Q: The target is a DUF1934 domain-containing protein from Fusobacterium, with the sequence MRINLILESRELGGEPDIKAVPAIKKIGENSISYKFIDDFGKTSIEIFKNSAIISREGTAKCSMILKKGINTPFDYVTEYINTSFDLFTKEFDISEGGFKAVYVMYQNGELINEINLSVYEK

The starting minibinder is MSKEELEKIIEGMTIEQIKERIKELKAELLELVYKNPIGSEELKKVLEELMILVKTLREKEKEKGKEEN

This is the structural model for those sequences.
């Protein structure tokens, strides 16, 4: 099913960065999947009851797991940089067509940033 | 600025200028990932410029680089 997906990311105390993409929605037994292509490559967002997995293949490769109260690794790889973070998801709220999450990023035990991420259908 | 305009500007740069610009953009890329790992328009522009810089550097070094320096 073709839909318009809104991705909104905001660092603590900052302005939101908003991106709209046409996406393919698939409804599974235990998950909702959104897939789209942008300038960074092919992105897949899989949303479960209590978690989400965001993965990208292409110019920027990453894999990001958001689950409330859980520390997860996050790797970010391009031809030019290869870095990793630890993520801790403070809040995760599923909705009918998306989710909202608040997560903290750490690198080498140091707090880097806190992000409010919203994904929803328009 | 169009991709063609950017390519023209970079083609006019020296090898040393290109190398320095690549270093600057790698640092900027990391900062942009910290701020929005999903991706921003700024991040897209940095990656696009890096691609052109690296391609142009390889071409200029290839034309020079049969020299044993």
């Amino acid at each position: 099913m073709r839909i318009n997906l809104i991705l909104e990311s905001r660092e603590l105390g900052g302005e939101p960065d908003i991106k709209a993409v046409p996406a393919i929605k698939k409804i599974g037994e235990n998950s909702i999947s959104y897939k789209f292509i942008d300038d960074f490559g092919k992105t897949s967002i899989e949303i479960f009851k209590n978690s989400a997995i965001i993965s990208r293949e292409g110019t920027a490769k990453c894999s990001m797991i958001l689950k409330k109260g859980i520390n997860t690794p996050f790797d970010y790889v391009t031809e030019y940089i290869n870095t990793s973070f630890d993520l801790f998801t403070k809040e995760f709220d599923i909705s009918e067509g998306g989710f909202k999450a608040v997560y903290v990023m750490y690198q080498n035990g140091e707090l880097i940033n806190e992000i409010n991420l919203s994904v929803y259908e328009k | 600025m169009s991709k063609e305009e950017l390519e023209k500007i970079i083609e006019g740069m020296t090898i040393e200028q290109i190398k320095e610009r690549i270093k600057e953009l790698k640092a900027e890329l990391l900062e942009l990932v910290y701020k929005n790992p999903i991706g921003s328009e700024e991040l897209k522009k940095v990656l696009e410029e890096l691609m052109i810089l690296v391609k142009t550097l390889r071409e200029k070094e290839k034309e020079k680089g049969k020299e044993e320096n």

A: All structures and changes in binding described here are computed, not measured.

Q: Is predicted binding preserved, improved or reduced after the binder swaps L43F/L50F?

A: Reduced, so the start remains the working design. On the binder's third helix, L43 rests against target F40 and L50 against target Y80. The variant cannot be placed reliably on the target. Rigid rings may crowd these aromatic neighbors, but this trial cannot say which swap is responsible.

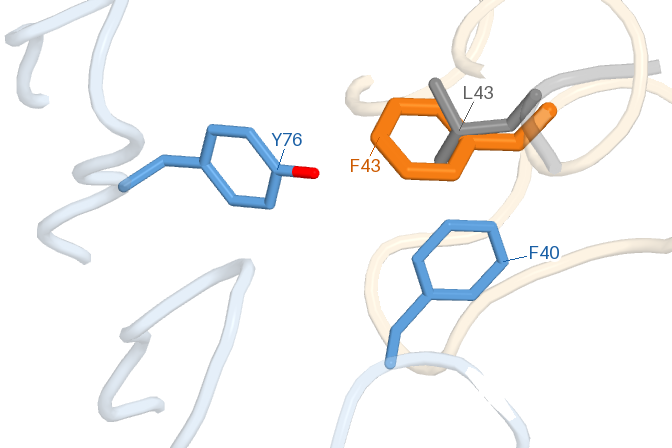
L43F near target F40 and Y76, with the old side chain gray, the new one orange and target residues blue. In every panel, a dashed line is a polar contact in that particular model; a bond that most other predictions lack is treated as absent in the text.

Q: After L30V, is the binder expected to bind more or less avidly?

A: Apparently neither, and L30 stays. This second-helix leucine touches target T83, whereas valine touches I81. Binder Y34 gains target M105 while binder L47 loses target T78, which looks like an even exchange.

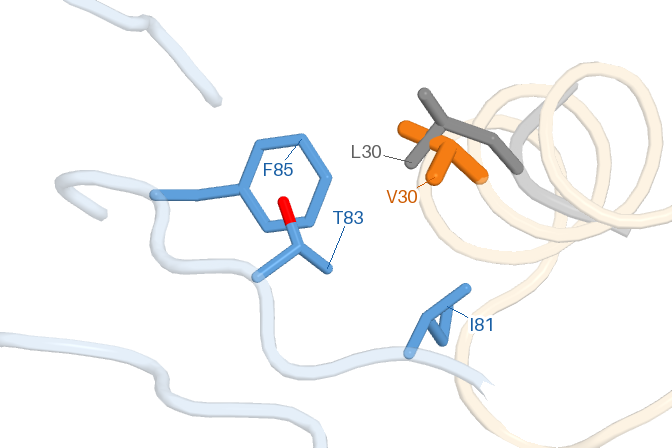
L30V with target I81, T83 and F85.

Q: Evaluate K26W: is it predicted to be a better, worse or equivalent binder?

A: Worse. K26, on the second helix, lies against target Y80, and with tryptophan the binding arrangement becomes uncertain. A slender, flexible chain may fit beside that ring where a broad indole cannot.

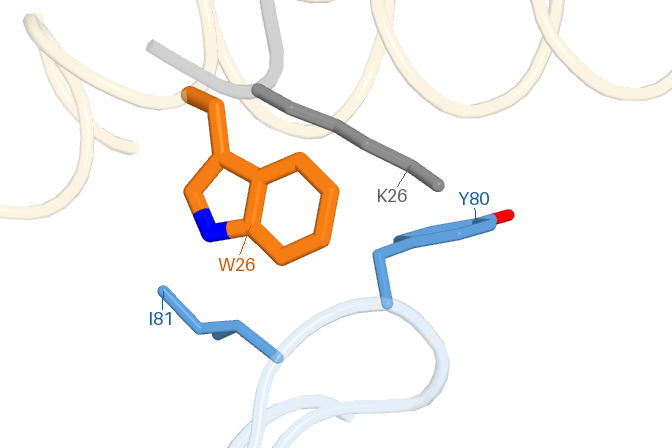
K26W with target Y80 and I81.

Q: What is the expected outcome of V33F relative to the working design?

A: Likely impaired. V33, on the second helix, nestles against target Y76 and F85. No dependable complex emerges with phenylalanine, suggesting that this aromatic patch has room only for something compact.

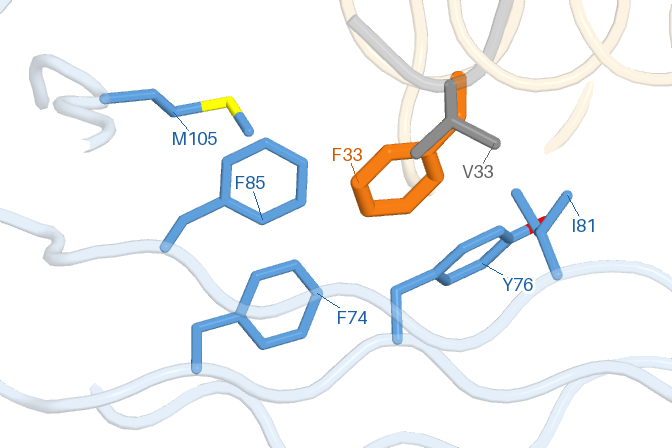
V33F among target F74, Y76, I81, F85 and M105.

Q: Could L29Y/L50K cost the binder some of its predicted grip?

A: Yes, a great deal. L29 on the second helix meets target I81, and L50 meets target Y80. The swaps bring bulk and charge to nonpolar contacts, and either could be to blame. The variant's position on the target is too uncertain to tell.

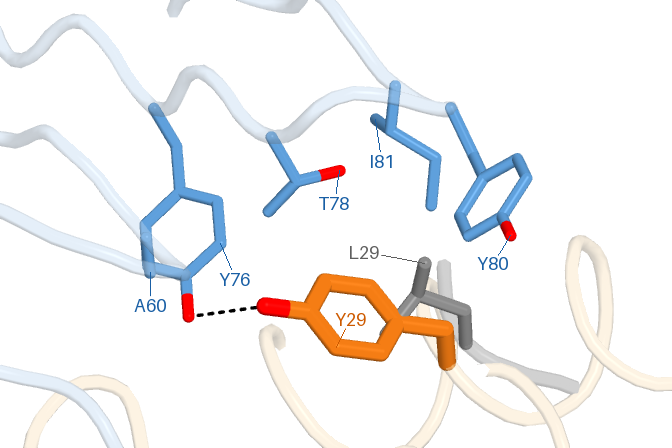
L29Y with target A60, Y76, T78, Y80 and I81.

Q: With L43F alone, is modelled binding preserved, improved or reduced?

A: Preserved, and L43 stays. The ring contacts target Y76 in place of F40. Binder L47 gains target T59, and binder M51 trades its backbone hydrogen bond with target Y80 for side-by-side contact. The first trial's loss therefore probably comes from L50F or from the combination.

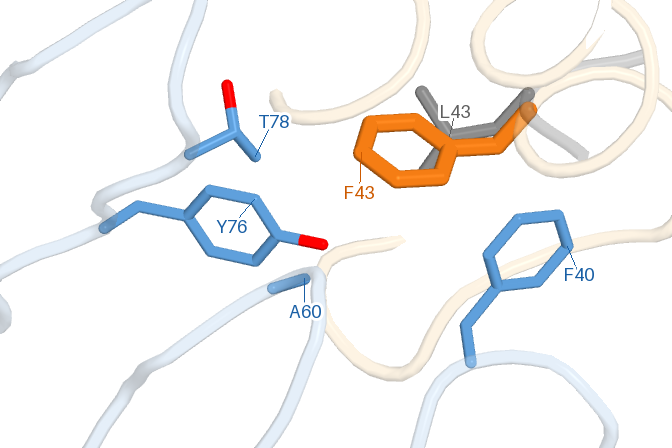
L43F with target F40, A60, Y76 and T78.

Q: Does L29F make predicted binding more or less avid?

A: Less avid, it seems. Leucine fits against target I81, but phenylalanine yields no trustworthy placement. It is just as hydrophobic, so size or shape is the likelier problem.

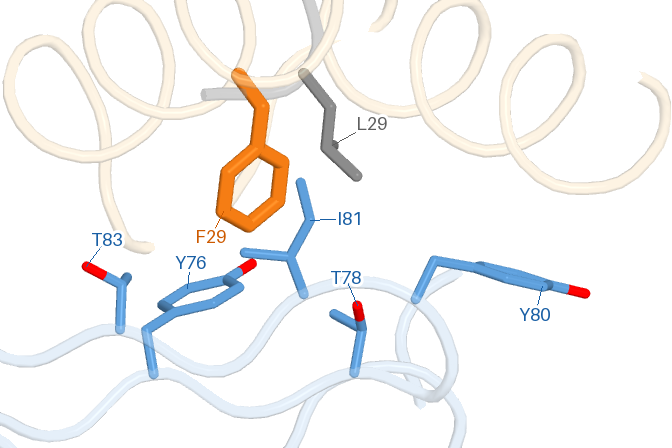
L29F with target Y76, T78, Y80, I81 and T83.

Q: How does K35R fare in the predictions: better, worse or equivalent?

A: Better, and it joins the working design. At the end of the second helix, lysine only touches target E11, while arginine also forms a salt bridge with it. The broad guanidinium group probably reaches the carboxylate more easily. In the adjoining binder loop, N36 gains a hydrogen bond to target S9, and P37 gains contact with target I115.

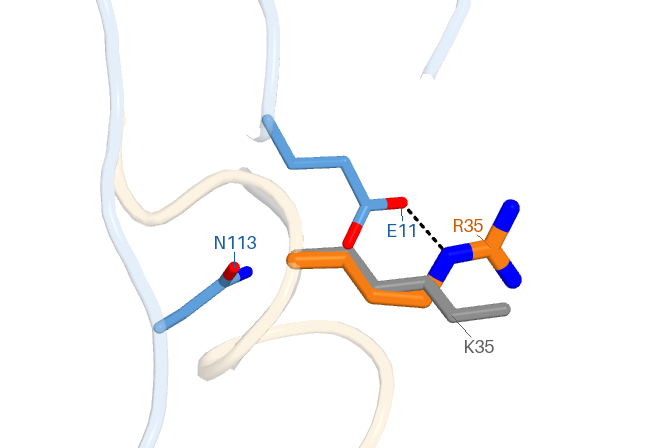
K35R with target E11 and N113.

Q: What is expected of L29K relative to the working design?

A: Likely much impaired. L29 now lies against both target Y80 and I81, and lysine leaves the complex without a reliable structure. Burying a charge against these side chains would be costly, which may explain the large drop.

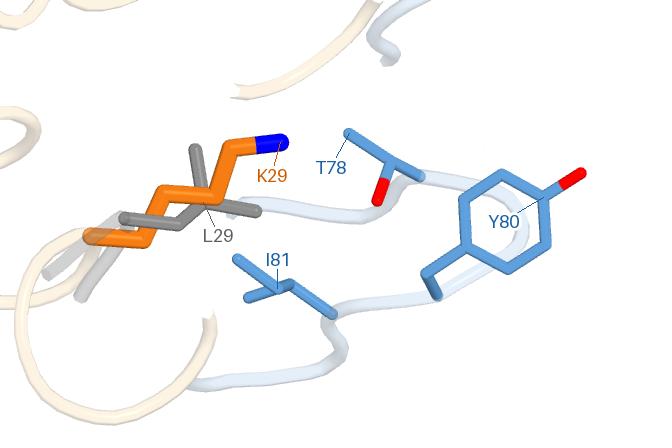
L29K with target T78, Y80 and I81.

Q: Could Y34F weaken the modelled grip?

A: Yes, it loosens. Y34, on the second helix, touches target F85 and I112, hydrogen-bonds to Q107 and makes a backbone hydrogen bond with N113. Phenylalanine keeps the nonpolar contacts and adds target M105, but both bonds go. Binder N36 also loses target S9, and binder P37 loses target M105 and I115. In this design, the hydroxyl may help position the neighboring loop.

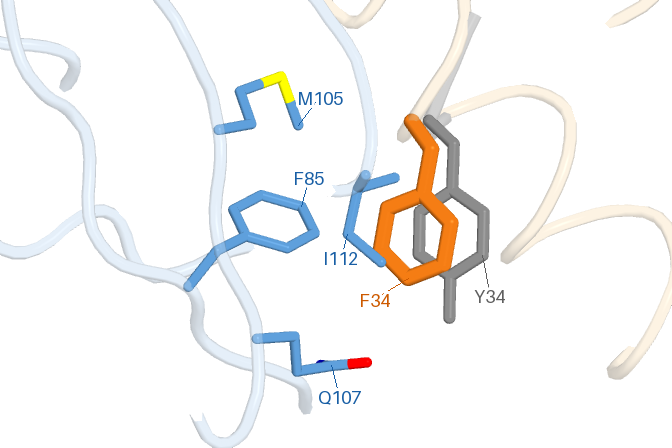
Y34F with target F85, M105, Q107 and I112.

Q: Following I38F, is computed binding preserved, improved or reduced?

A: Improved, so the swap is kept. I38, in the binder loop, contacts target I54 and L117 and makes a backbone hydrogen bond with R56. Phenylalanine retains these, reaches L7 and V119, and adds a backbone bond with K19. Filling more of this hydrophobic pocket plausibly helps. Other contacts rearrange: binder R35 and P37 gain backbone bonds with target S9 and R56, while binder Y34 and N36 lose their bonds to target Q107 and S9.

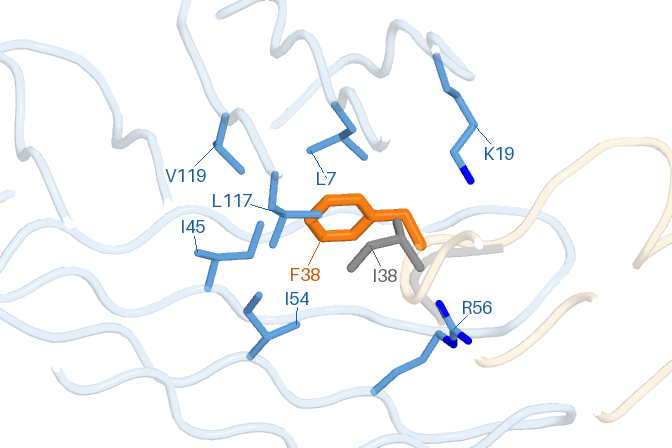
I38F with target L7, K19, I45, I54, R56, L117 and V119.

Q: After Y34V, is the binder predicted to hold on more or less avidly?

A: Binding looks unchanged, and Y34 stays. Valine keeps target F85 and I112 and adds M105. Unlike in the Y34F trial, the tyrosine here has no hydrogen bond to target Q107 to lose, which may be why it is replaceable.

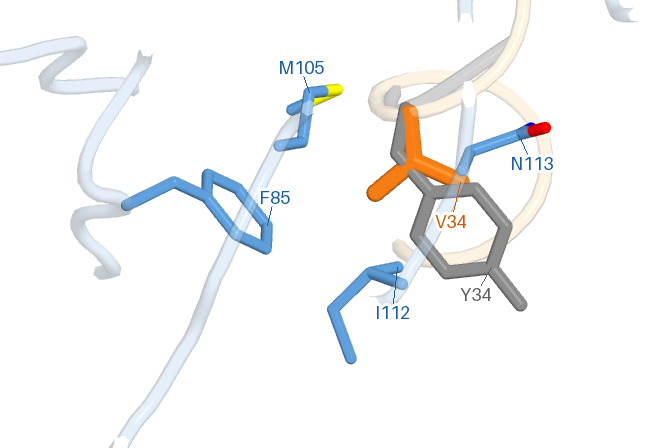
Y34V with target F85, M105, I112 and N113.

Q: Evaluate S40N/M51E: a better, worse or equivalent binder by prediction?

A: Better, and both swaps are carried forward. In the binder loop, S40 only grazes target F40, whereas asparagine lies against target D17 and hydrogen-bonds to it. Binder N36 also bonds to D17, and binder G39 gains a backbone bond with target K19. On the third helix, E51 keeps methionine's backbone bond with target Y80. The loop's polar network is a plausible explanation, but neither swap is tested alone.

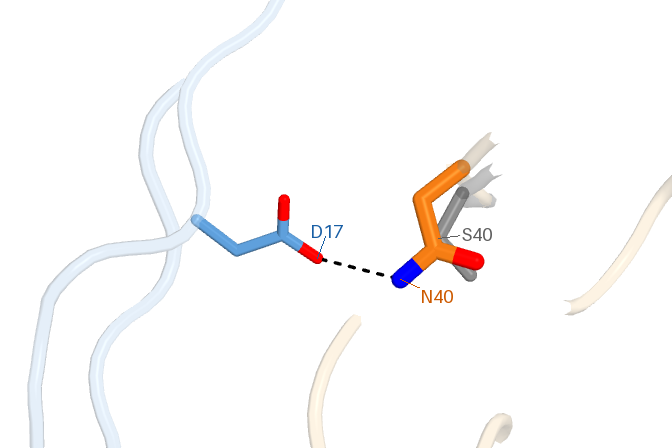
S40N with target D17.

Q: What outcome is expected for L29H/L47M against the working design?

A: Likely comparable, and neither is kept. Histidine retains target I81, gives up Y80, touches T78 and hydrogen-bonds to Y76. On the third helix, methionine retains target F40 and exchanges Y80 for T59 and A60. Binder L30 and V33 lose target T83 and F85, and binder F38 loses its bond with target R56, perhaps cancelling the gains. Position 29 can thus take a small, probably neutral ring with a hydrogen-bond partner, at least alongside M47.

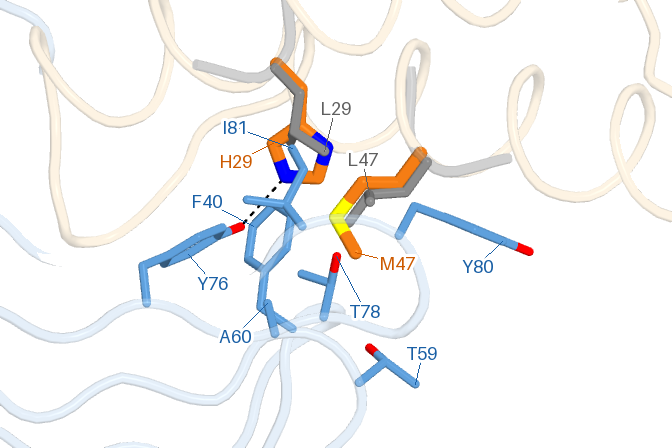
L29H/L47M with target F40, T59, A60, Y76, T78, Y80 and I81.

Q: Could L43M cost some of the predicted grip?

A: No, the grip stays as before, and L43 remains. Methionine keeps target F40 and also reaches Y76. As with phenylalanine, a different hydrophobic side chain is tolerated without evident benefit.

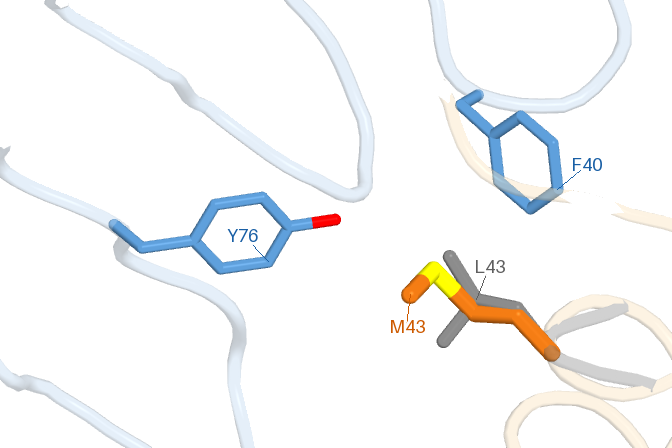
L43M with target F40 and Y76.

Q: Is predicted binding preserved, improved or reduced by F38L?

A: Improved, and leucine enters the working design. It keeps target I54, L117 and the backbone bond with R56, but gives up L7, I45, V119 and the bond with K19. Meanwhile, binder Y34 and N36 regain their hydrogen bonds to target Q107 and S9, and binder P37 again touches target M105. Leucine may anchor the loop while letting its neighbors settle, so pocket filling cannot be the whole story. The original isoleucine has the same direct partners, though in a different background, and these contacts do not explain a preference between the two.

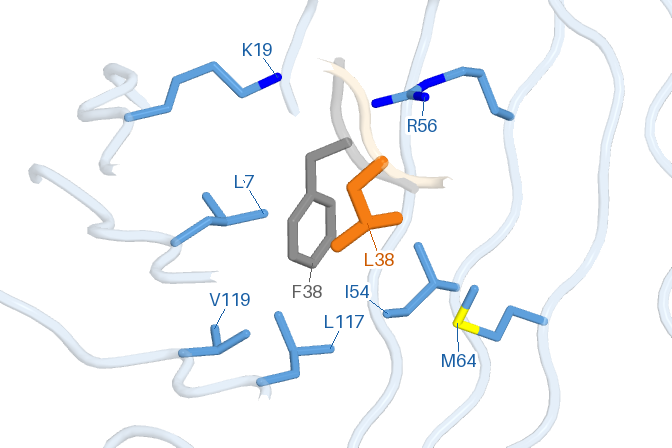
F38L with target L7, K19, I54, R56, M64, L117 and V119.

Q: Does V54T make modelled binding more or less avid?

A: Apparently neither, so V54 stays. This third-helix valine rests on target Y80, while the similarly shaped but more polar threonine only brushes E79 and Y80. The contact seems to contribute little.

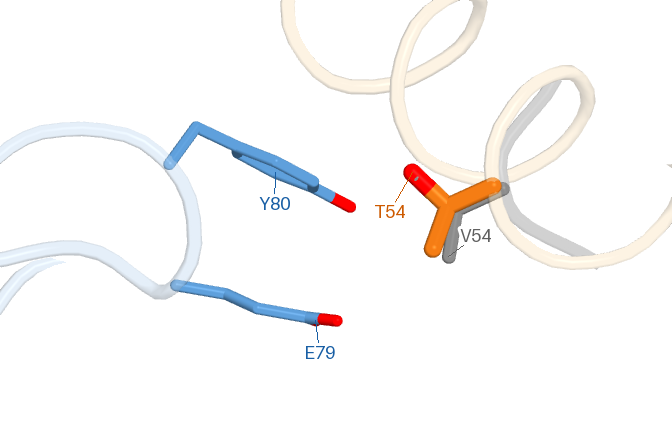
V54T with target E79 and Y80.

Q: Is G39W predicted to give a better, worse or equivalent binder?

A: Worse, and G39 stays. The loop glycine scarcely meets target K19 and F40, whereas tryptophan reaches L7, L117 and V119. Binder E41 gains a salt bridge with target K19, but binder P37 loses target M64 and I115, and binder N40 loses its bond to target D17. The indole may displace the loop, or the turn may need glycine's backbone freedom.

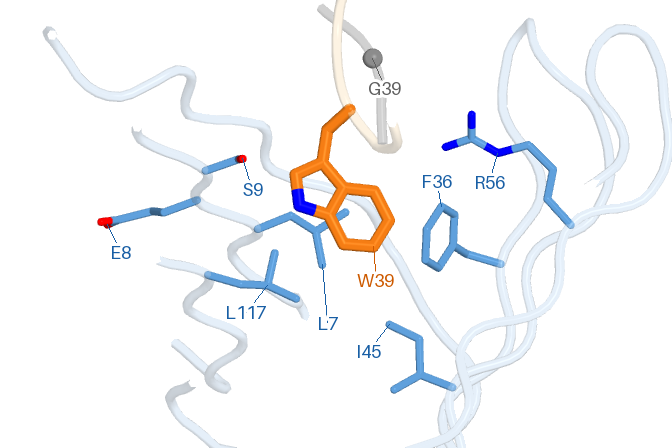
G39W with target L7, E8, S9, F36, I45, R56 and L117.

Q: Which design is best overall?

A: The one carrying K35R/I38L/S40N/M51E, which has a confidently modelled interface and is predicted to bind far better than the start: MSKEELEKIIEGMTIEQIKERIKELKAELLELVYRNPLGNEELKKVLEELEILVKTLREKEKEKGKEEN

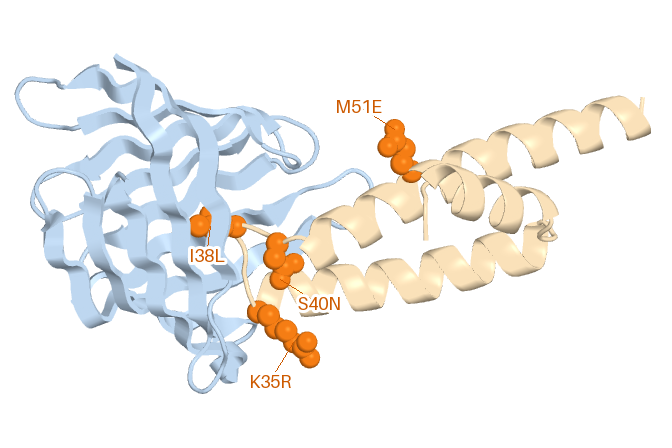
The final complex, with the target pale blue, the binder pale orange and side chains that differ from the start as orange spheres.

Q: What does this target want from a binder?

A: The predictions favor modestly sized hydrophobic side chains on the helices: binder V33 against target Y76 and F85, and binder L29, L47 and L50 around target Y80, with slender K26 alongside. Binder positions 30, 43 and 54 tolerate the alternatives tried.

In the loop, they favor binder P37 against target M64, F74, M105 and I115, leucine at 38 against target I54 and L117, and glycine at 39. Polar contacts surround this anchor: binder Y34 bonds to target Q107, binder N36 to target S9 and D17, and binder N40, introduced together with E51, to target D17. Arginine is preferred to lysine at 35, beside target E11, although that salt bridge is absent from the final model. Binder K44 and R58 pair with target D39 and E79.

They disfavor large aromatics at binder positions 26, 29, 33, 39 and probably 50, lysine at 29, and removing Y34's hydroxyl while it bonds to target Q107. Extra contacts at one position are not enough if they cost the neighbors theirs.